# Mutating a nanobody against archaeal NusA

The site on the probable transcription termination protein NusA, from Archaea, posed a problem of mixed chemistry. Leucine, methionine and phenylalanine side chains on its helices and strands lay among glutamines and charges of both signs. A binder had to cover the nonpolar surface without burying polar groups that lacked partners.

Target sequence: MPTLSNEDLQAISLFGQMTGAHATDFLQSEDTVFFVVDKGEIGRAIGKQGANIERLRKAFGKPVELAETADSLDAFLRGIFLPAQIKDIKLMEKNGKKTVNVTVEGKDKGLAIGRGGARIKKARLLAKRQYDVEDVKIS

Starting nanobody: QVQLVESGGGLVQPRGSLRLSCAASGFTLKNYIMSWYRQAPGKEREMVSTITADGVYANYSDSVKGRFTISRDNAKNTVYLHMNSLKPEDTAVYYCNALIGGERPWGQGTQVTVSS

No binder described here was made or assayed; all structures and binding effects were computed. Numbering runs sequentially along each chain and follows no antibody scheme. All mutations were in the binder, and each mutant was compared with the template, the best design up to that point.

## Thr52→Tyr

Thr52, in CDR2, rested against target Leu14 and Ala59. The tyrosine mutant was predicted to bind far worse, and the starting design remained the template. No reliable pose emerged. A space between helices that suited threonine probably had no room for an aromatic ring.

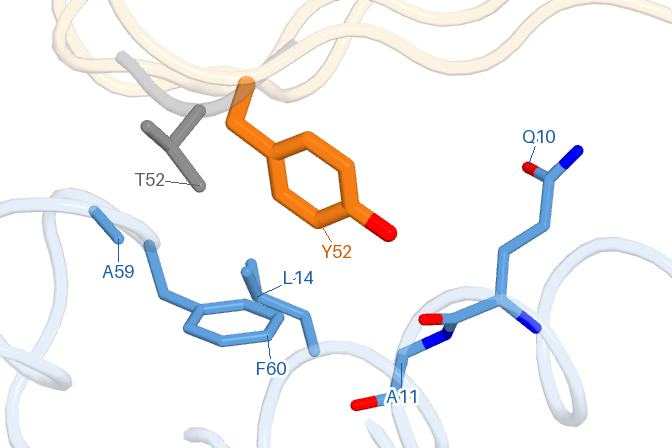
Thr52→Tyr near target Leu14, Ala59 and Phe60, with the old side chain gray, the new one orange and target residues blue. The close-ups each come from a single predicted structure, whose polar contacts are dashed; only those that persist from model to model count as bonds in the text.

## Ile33→Val and Ile100→Lys

Ile33, in CDR1, contacted target Leu14, Ala59 and Phe60, while Ile100, in CDR3, lay against target Phe26, Gln28 and Phe60. For this pair, the model expected binding to rise, and the mutant became the template.

Val33 kept Leu14 and Phe60, whereas Lys100 only grazed Gln28 and Lys62. Binder Leu99 left target Gln10 and took up Phe26 and Phe60. The loop may have settled better with leucine covering those rings, though neither mutation could be credited alone.

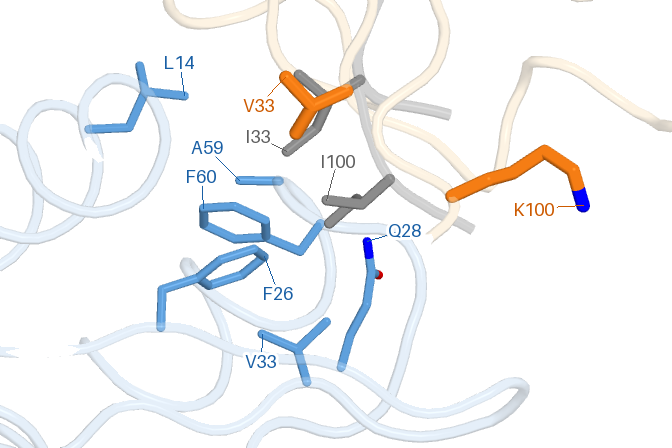
Ile33→Val and Ile100→Lys near target Leu14, Phe26, Gln28, Ala59 and Phe60.

## Gly101→Ala and Glu103→Gly

In CDR3, Gly101 brushed target Gln28, and Glu103 had no lasting contact. The computed effect of replacing both was a tighter hold, and both changes were carried forward.

Neither new residue touched the target steadily. However, binder Lys100 gained a backbone hydrogen bond to target Glu7, binder Asn59 gained a hydrogen bond to Gln10, and binder Leu99 traded the phenylalanines for Ala11. An indirect effect on loop shape seemed plausible.

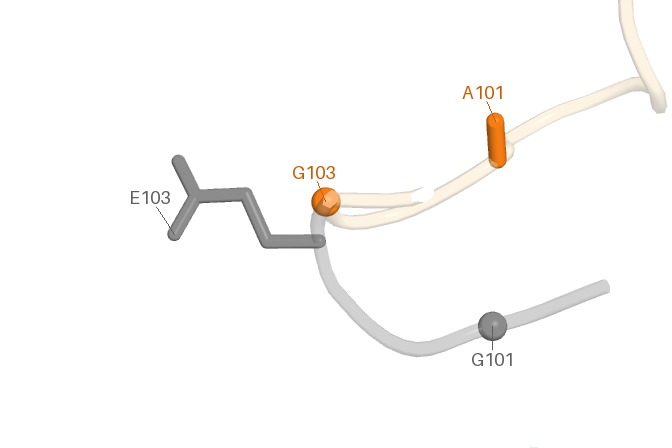
Gly101→Ala and Glu103→Gly, with the old binder overlaid on the new pose and no target residue near enough to draw.

## Thr52→Arg and Ala98→Val

Thr52 still sat against target Leu14 and Ala59, and Ala98, in CDR3, skimmed target Glu7. This mutant was predicted to bind far worse and was dropped. It had no dependable pose. Arginine may have overfilled position 52, as suspected for tyrosine, but the valine could also have contributed.

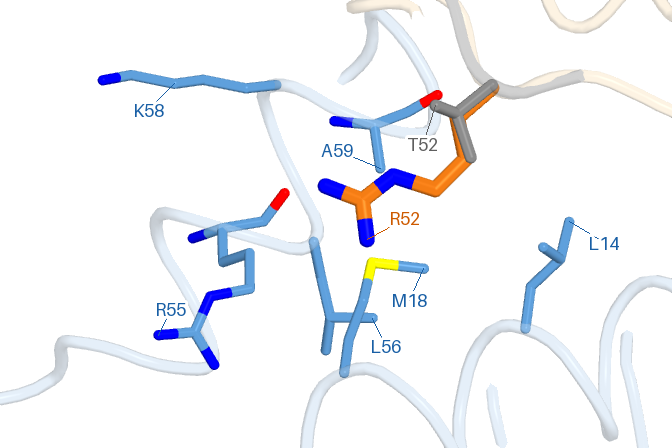
Thr52→Arg overlaid on the template's pose, near target Leu14, Met18, Arg55 and Ala59.

## Asp54→Asn and Leu99→Pro

Asp54, in CDR2, leaned on target Lys58. Leu99 contacted target Glu7 and Ala11, and its backbone hydrogen-bonded to Gln28. The model expected binding to fall steeply, so the template stood.

The complex could not be modelled with confidence. Asparagine removed a negative charge beside a lysine, while proline restricted the backbone and removed its amide hydrogen. Either could have been responsible.

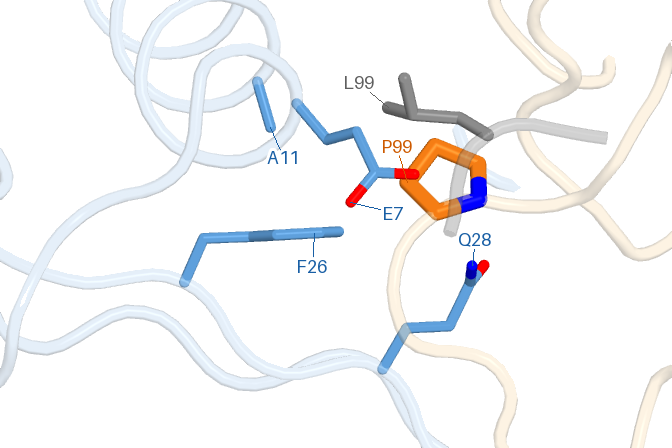
Leu99→Pro near target Glu7, Ala11, Phe26 and Gln28.

## Asp54→Glu and Leu99→Ala

The same positions changed again: Asp54 beside target Lys58, and Leu99 against target Glu7, Ala11 and Gln28. The predicted hold was much looser, and neither mutation was kept.

No convincing pose was found, although the charge at 54 was preserved. Losing leucine's nonpolar bulk was a likely cause, but glutamate's extra length could not be ruled out.

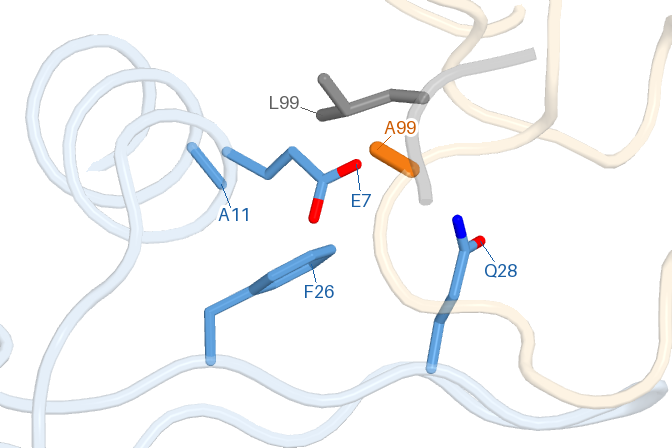
Leu99→Ala near target Glu7, Ala11, Phe26 and Gln28.

## Ala98→Leu and Leu99→Ile

Ala98 lay at the edge of target Glu7, next to Leu99 and its contacts with Glu7, Ala11 and Gln28. The double mutant was predicted to bind worse and was set aside.

Leu98 made no more of Glu7 than alanine had. Ile99 retained Glu7 but lost Ala11 and the backbone bond to Gln28. Isoleucine branches closer to the backbone than leucine, so shape may have mattered here as well as hydrophobicity.

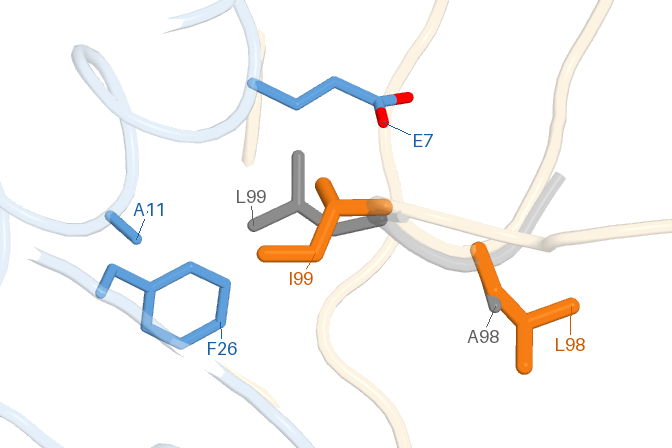
Ala98→Leu and Leu99→Ile near target Glu7, Ala11 and Phe26.

## Asn59→Ser

Asn59, in CDR2, hydrogen-bonded to Gln10, Ser13 and Gln17 along one face of a target helix. With serine, the model expected binding to fall, and asparagine stayed.

Ser59 kept only the bond to Gln10. An amide can donate and accept hydrogen bonds through separate atoms, and the shorter hydroxyl side chain apparently could not span the same partners.

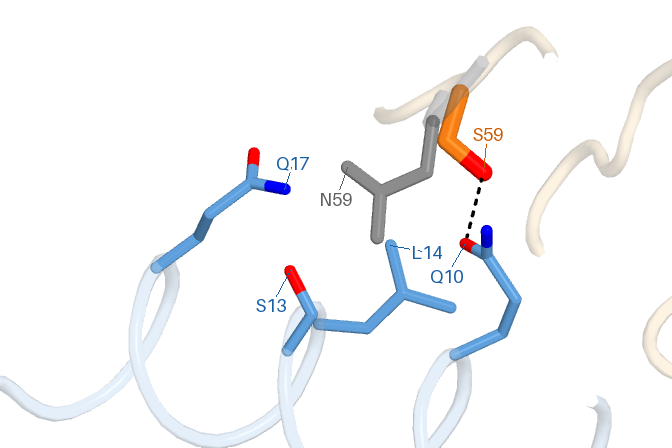
Asn59→Ser near target Gln10, Ser13, Leu14 and Gln17.

## Thr50→Ile and Asn59→Val

Thr50, in CDR2, touched target Gln10, beside the bonds from Asn59 to Gln10, Ser13 and Gln17. The computed hold became far looser, leaving the template unchanged.

Ile50 added contact with target Leu14, but Val59 made only glancing contacts and no hydrogen bonds. Binder Tyr37 switched its bond from target Glu7 to Gln10, and binder Tyr57 gained one to Arg55. Valine's inability to pair with the polar helix face probably hurt, consistent with the serine result, though Ile50 may have shared the blame.

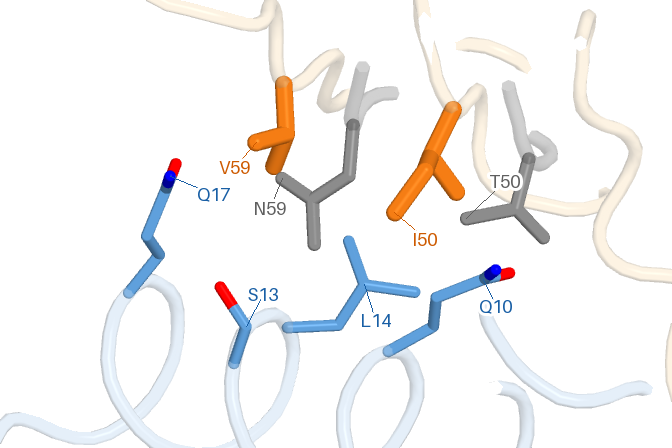
Thr50→Ile and Asn59→Val near target Gln10, Ser13, Leu14 and Gln17.

## Val33→Ile and Lys100→Arg

In the template, Val33 contacted target Phe60. Lys100 lay against target Glu7 and Phe26, with a backbone bond to Glu7 and a salt bridge to Asp8. This mutant was predicted to bind worse and was not retained.

Both new residues reproduced the old contacts, and only the contact of binder Leu99 with target Ala11 disappeared. That small difference offered little explanation.

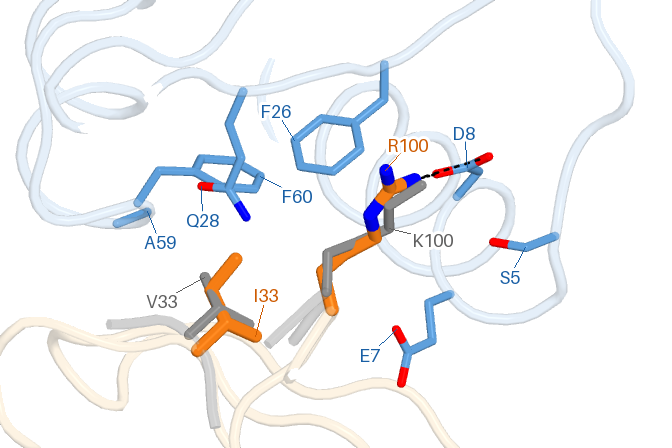
Val33→Ile and Lys100→Arg near target Glu7, Asp8, Phe26 and Phe60.

## Tyr57→Arg

Tyr57, in CDR2, lay across target Met18 and Arg55. For arginine, the model expected binding to stay about level, and tyrosine was kept.

Arg57 only brushed Leu14, Gln17 and Met18. Elsewhere, hydrogen bonds were exchanged: binder Asp54 gained a backbone bond to target Lys58 and binder Asn97 bonded to Glu7, while binder Asn59 lost Gln10. Such adjustments may have offset the missing ring.

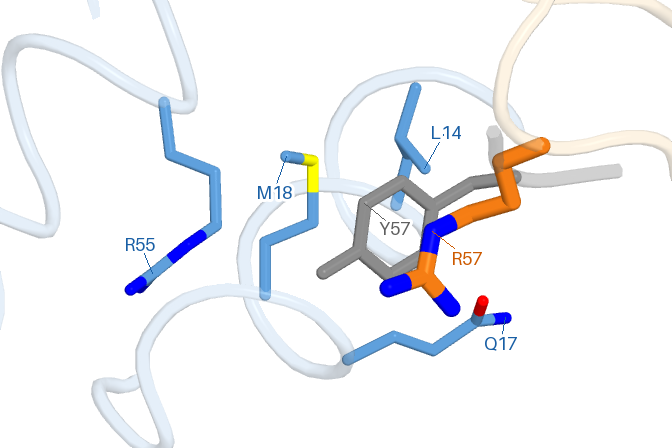
Tyr57→Arg near target Leu14, Gln17, Met18 and Arg55.

## Asp54→Thr and Leu99→Gln

Asp54 adjoined target Lys58, and Leu99 met target Glu7, Ala11 and Gln28. The modelled effect was a much looser hold, and the mutant was discarded.

Its pose was uncertain. Glutamine put a polar amide where leucine had offered hydrocarbon, and threonine removed the charge at 54. The two effects could not be separated.

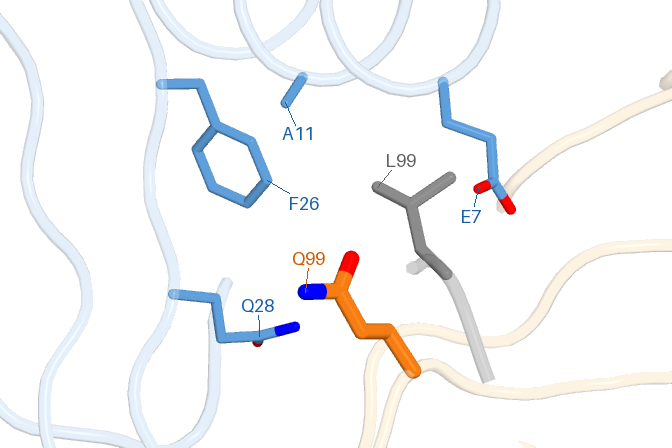
Leu99→Gln overlaid on the template's pose, near target Glu7, Ala11, Phe26 and Gln28.

## Tyr57→Asn and Asn59→Gly

Tyr57 covered target Met18 and Arg55, while Asn59 bonded to target Gln10, Ser13 and Gln17. The mutant was predicted to bind far worse, so both original residues stayed.

Asn57 and Gly59 scarcely reached the helix, and binder Leu99 lost target Ala11. Since arginine at 57 had been tolerated and serine at 59 had not, the missing amide at 59 was the stronger suspect.

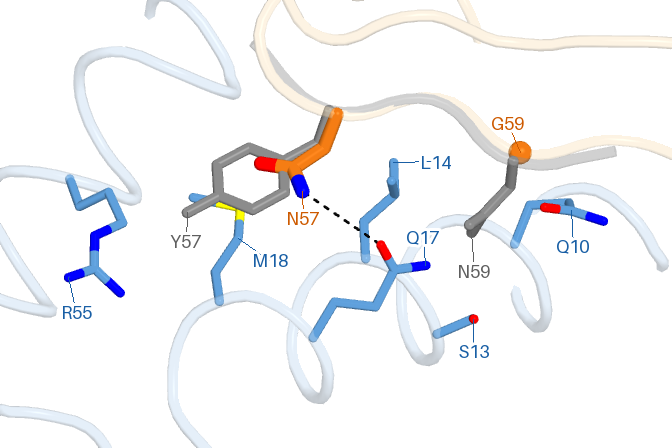
Tyr57→Asn and Asn59→Gly near target Gln10, Ser13, Gln17, Met18 and Arg55.

## Asn31→Asp and Asp54→Ala

Asn31, in CDR1, lightly touched target Phe60, Gly61 and Lys62, and Asp54 rested on target Lys58. The model expected binding to drop sharply, and the template was retained.

No trustworthy pose resulted, even with Leu99 intact. This suggested that Asp54 might matter in its own right, although the new charge at 31 was another possible cause.

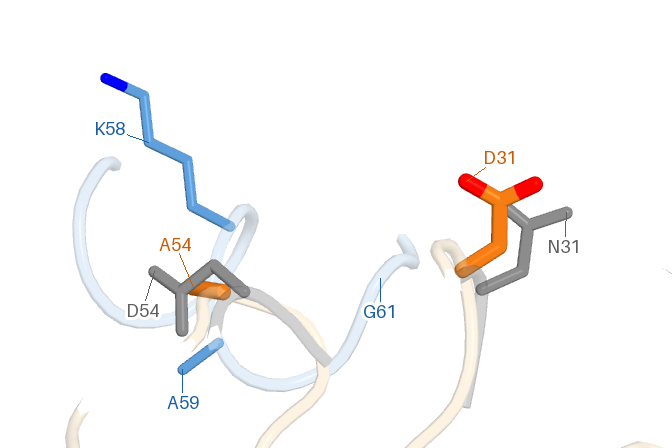
Asn31→Asp and Asp54→Ala overlaid on the template's pose, near target Lys58, Ala59 and Gly61.

## Tyr32→His and Tyr57→Phe

Tyr32, in CDR1, contacted target Lys62, and Tyr57 contacted target Met18 and Arg55. The predicted hold was neither clearly tighter nor looser, so the template did not change.

His32 gave up Lys62 and just reached Phe60. Phe57 kept Met18 and Arg55 and added Gln17. Unless opposing effects cancelled, neither tyrosine hydroxyl was essential.

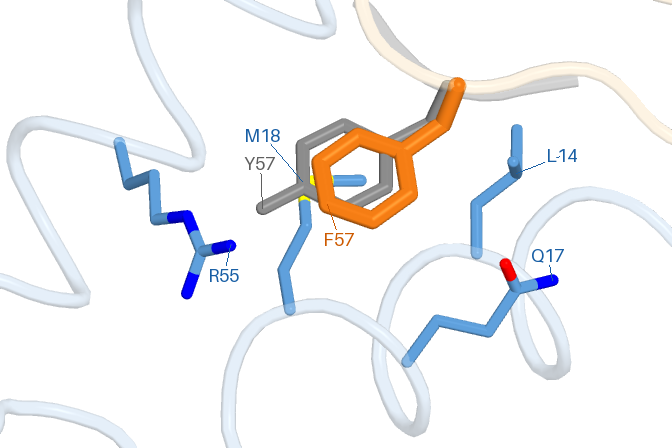
Tyr57→Phe near target Leu14, Gln17, Met18 and Arg55.

## Arg104→Ser

Arg104, in CDR3, had no persistent contact with the target. The serine mutant was predicted to bind better and became the template.

Ser104 made no steady contact either. Binder Val33 regained target Leu14, binder Tyr57 bonded to Arg55, and binder Leu99 moved from Ala11 to Phe26. Meanwhile, the bonds from binder Tyr37 to Glu7 and binder Asn59 to Gln10 were lost. The smaller residue may have let CDR3 reseat, but the cause remained unclear.

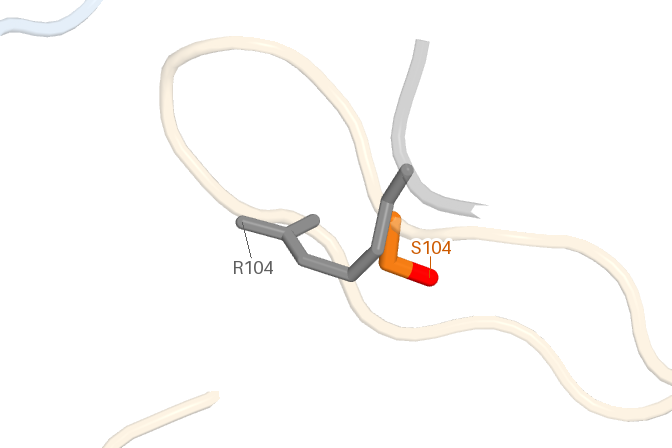
Arg104→Ser, with the old binder overlaid on the new pose and no target residue near enough to draw.

## Lys100→Glu

In this template, Lys100 only grazed target Gln28. For the charge reversal, the model expected binding to fall, and lysine was kept.

Glu100 touched Gln28 just as lightly. Binder Tyr37 recovered its bond to target Glu7, while binder Val33 lost Leu14. Repulsion from target Glu7 and Asp8 was plausible, although the earlier mutant containing Arg100 suggested that positive charge alone guaranteed nothing.

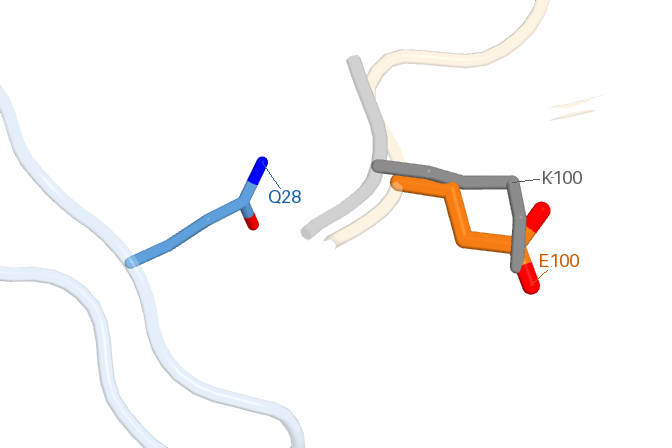
Lys100→Glu near target Gln28.

## The resulting design

The best design overall carried Ile33→Val, Ile100→Lys, Gly101→Ala, Glu103→Gly and Arg104→Ser. It was predicted to bind far better than the starting nanobody, with a confidently modelled interface in which Ala101 now rested against target Gln28 and Ser29.

Final sequence: QVQLVESGGGLVQPRGSLRLSCAASGFTLKNYVMSWYRQAPGKEREMVSTITADGVYANYSDSVKGRFTISRDNAKNTVYLHMNSLKPEDTAVYYCNALKAGGSPWGQGTQVTVSS

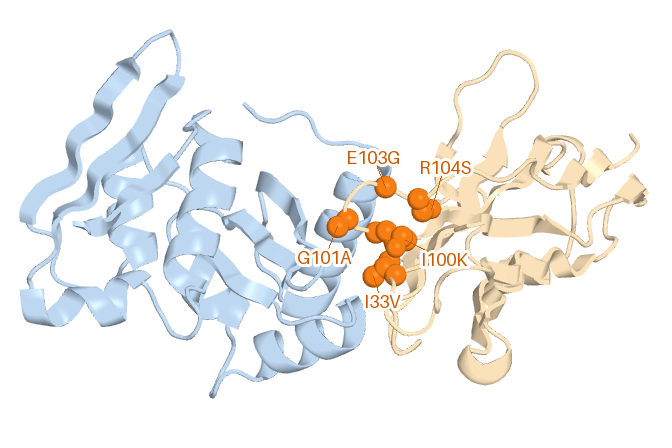
The whole final complex, with the target pale blue, the binder pale orange and side chains that differ from the start as orange spheres.

## What this target wants from a binder

The predictions favored compact side chains over the nonpolar patch: binder Val33 on target Leu14 and Phe60, and binder Thr52 on Leu14 and Ala59. Beside them, the backbone of binder Ala53 bonded to that of target Ala59. In CDR3 they favored Leu99, against target Glu7, Phe26 and Phe60. Every mutant replacing it fared worse, though each carried a second mutation, and the same caveat applied to binder Asp54 beside target Lys58.

The polar helix face favored an amide at binder position 59, within reach of target Ser13 and its flanking glutamines, while framework Met47 covered Gln10. Position 57 was more permissive: an aromatic ring lay well on target Met18 and Arg55, but arginine was tolerated. Lysine was preferred at 100, and the designs with small residues at 101, 103 and 104 were favored, probably through effects on the loop.

The predictions argued against bulk at 52, short or nonpolar side chains at 59, negative charge at 100, and changing Asp54 and Leu99 together.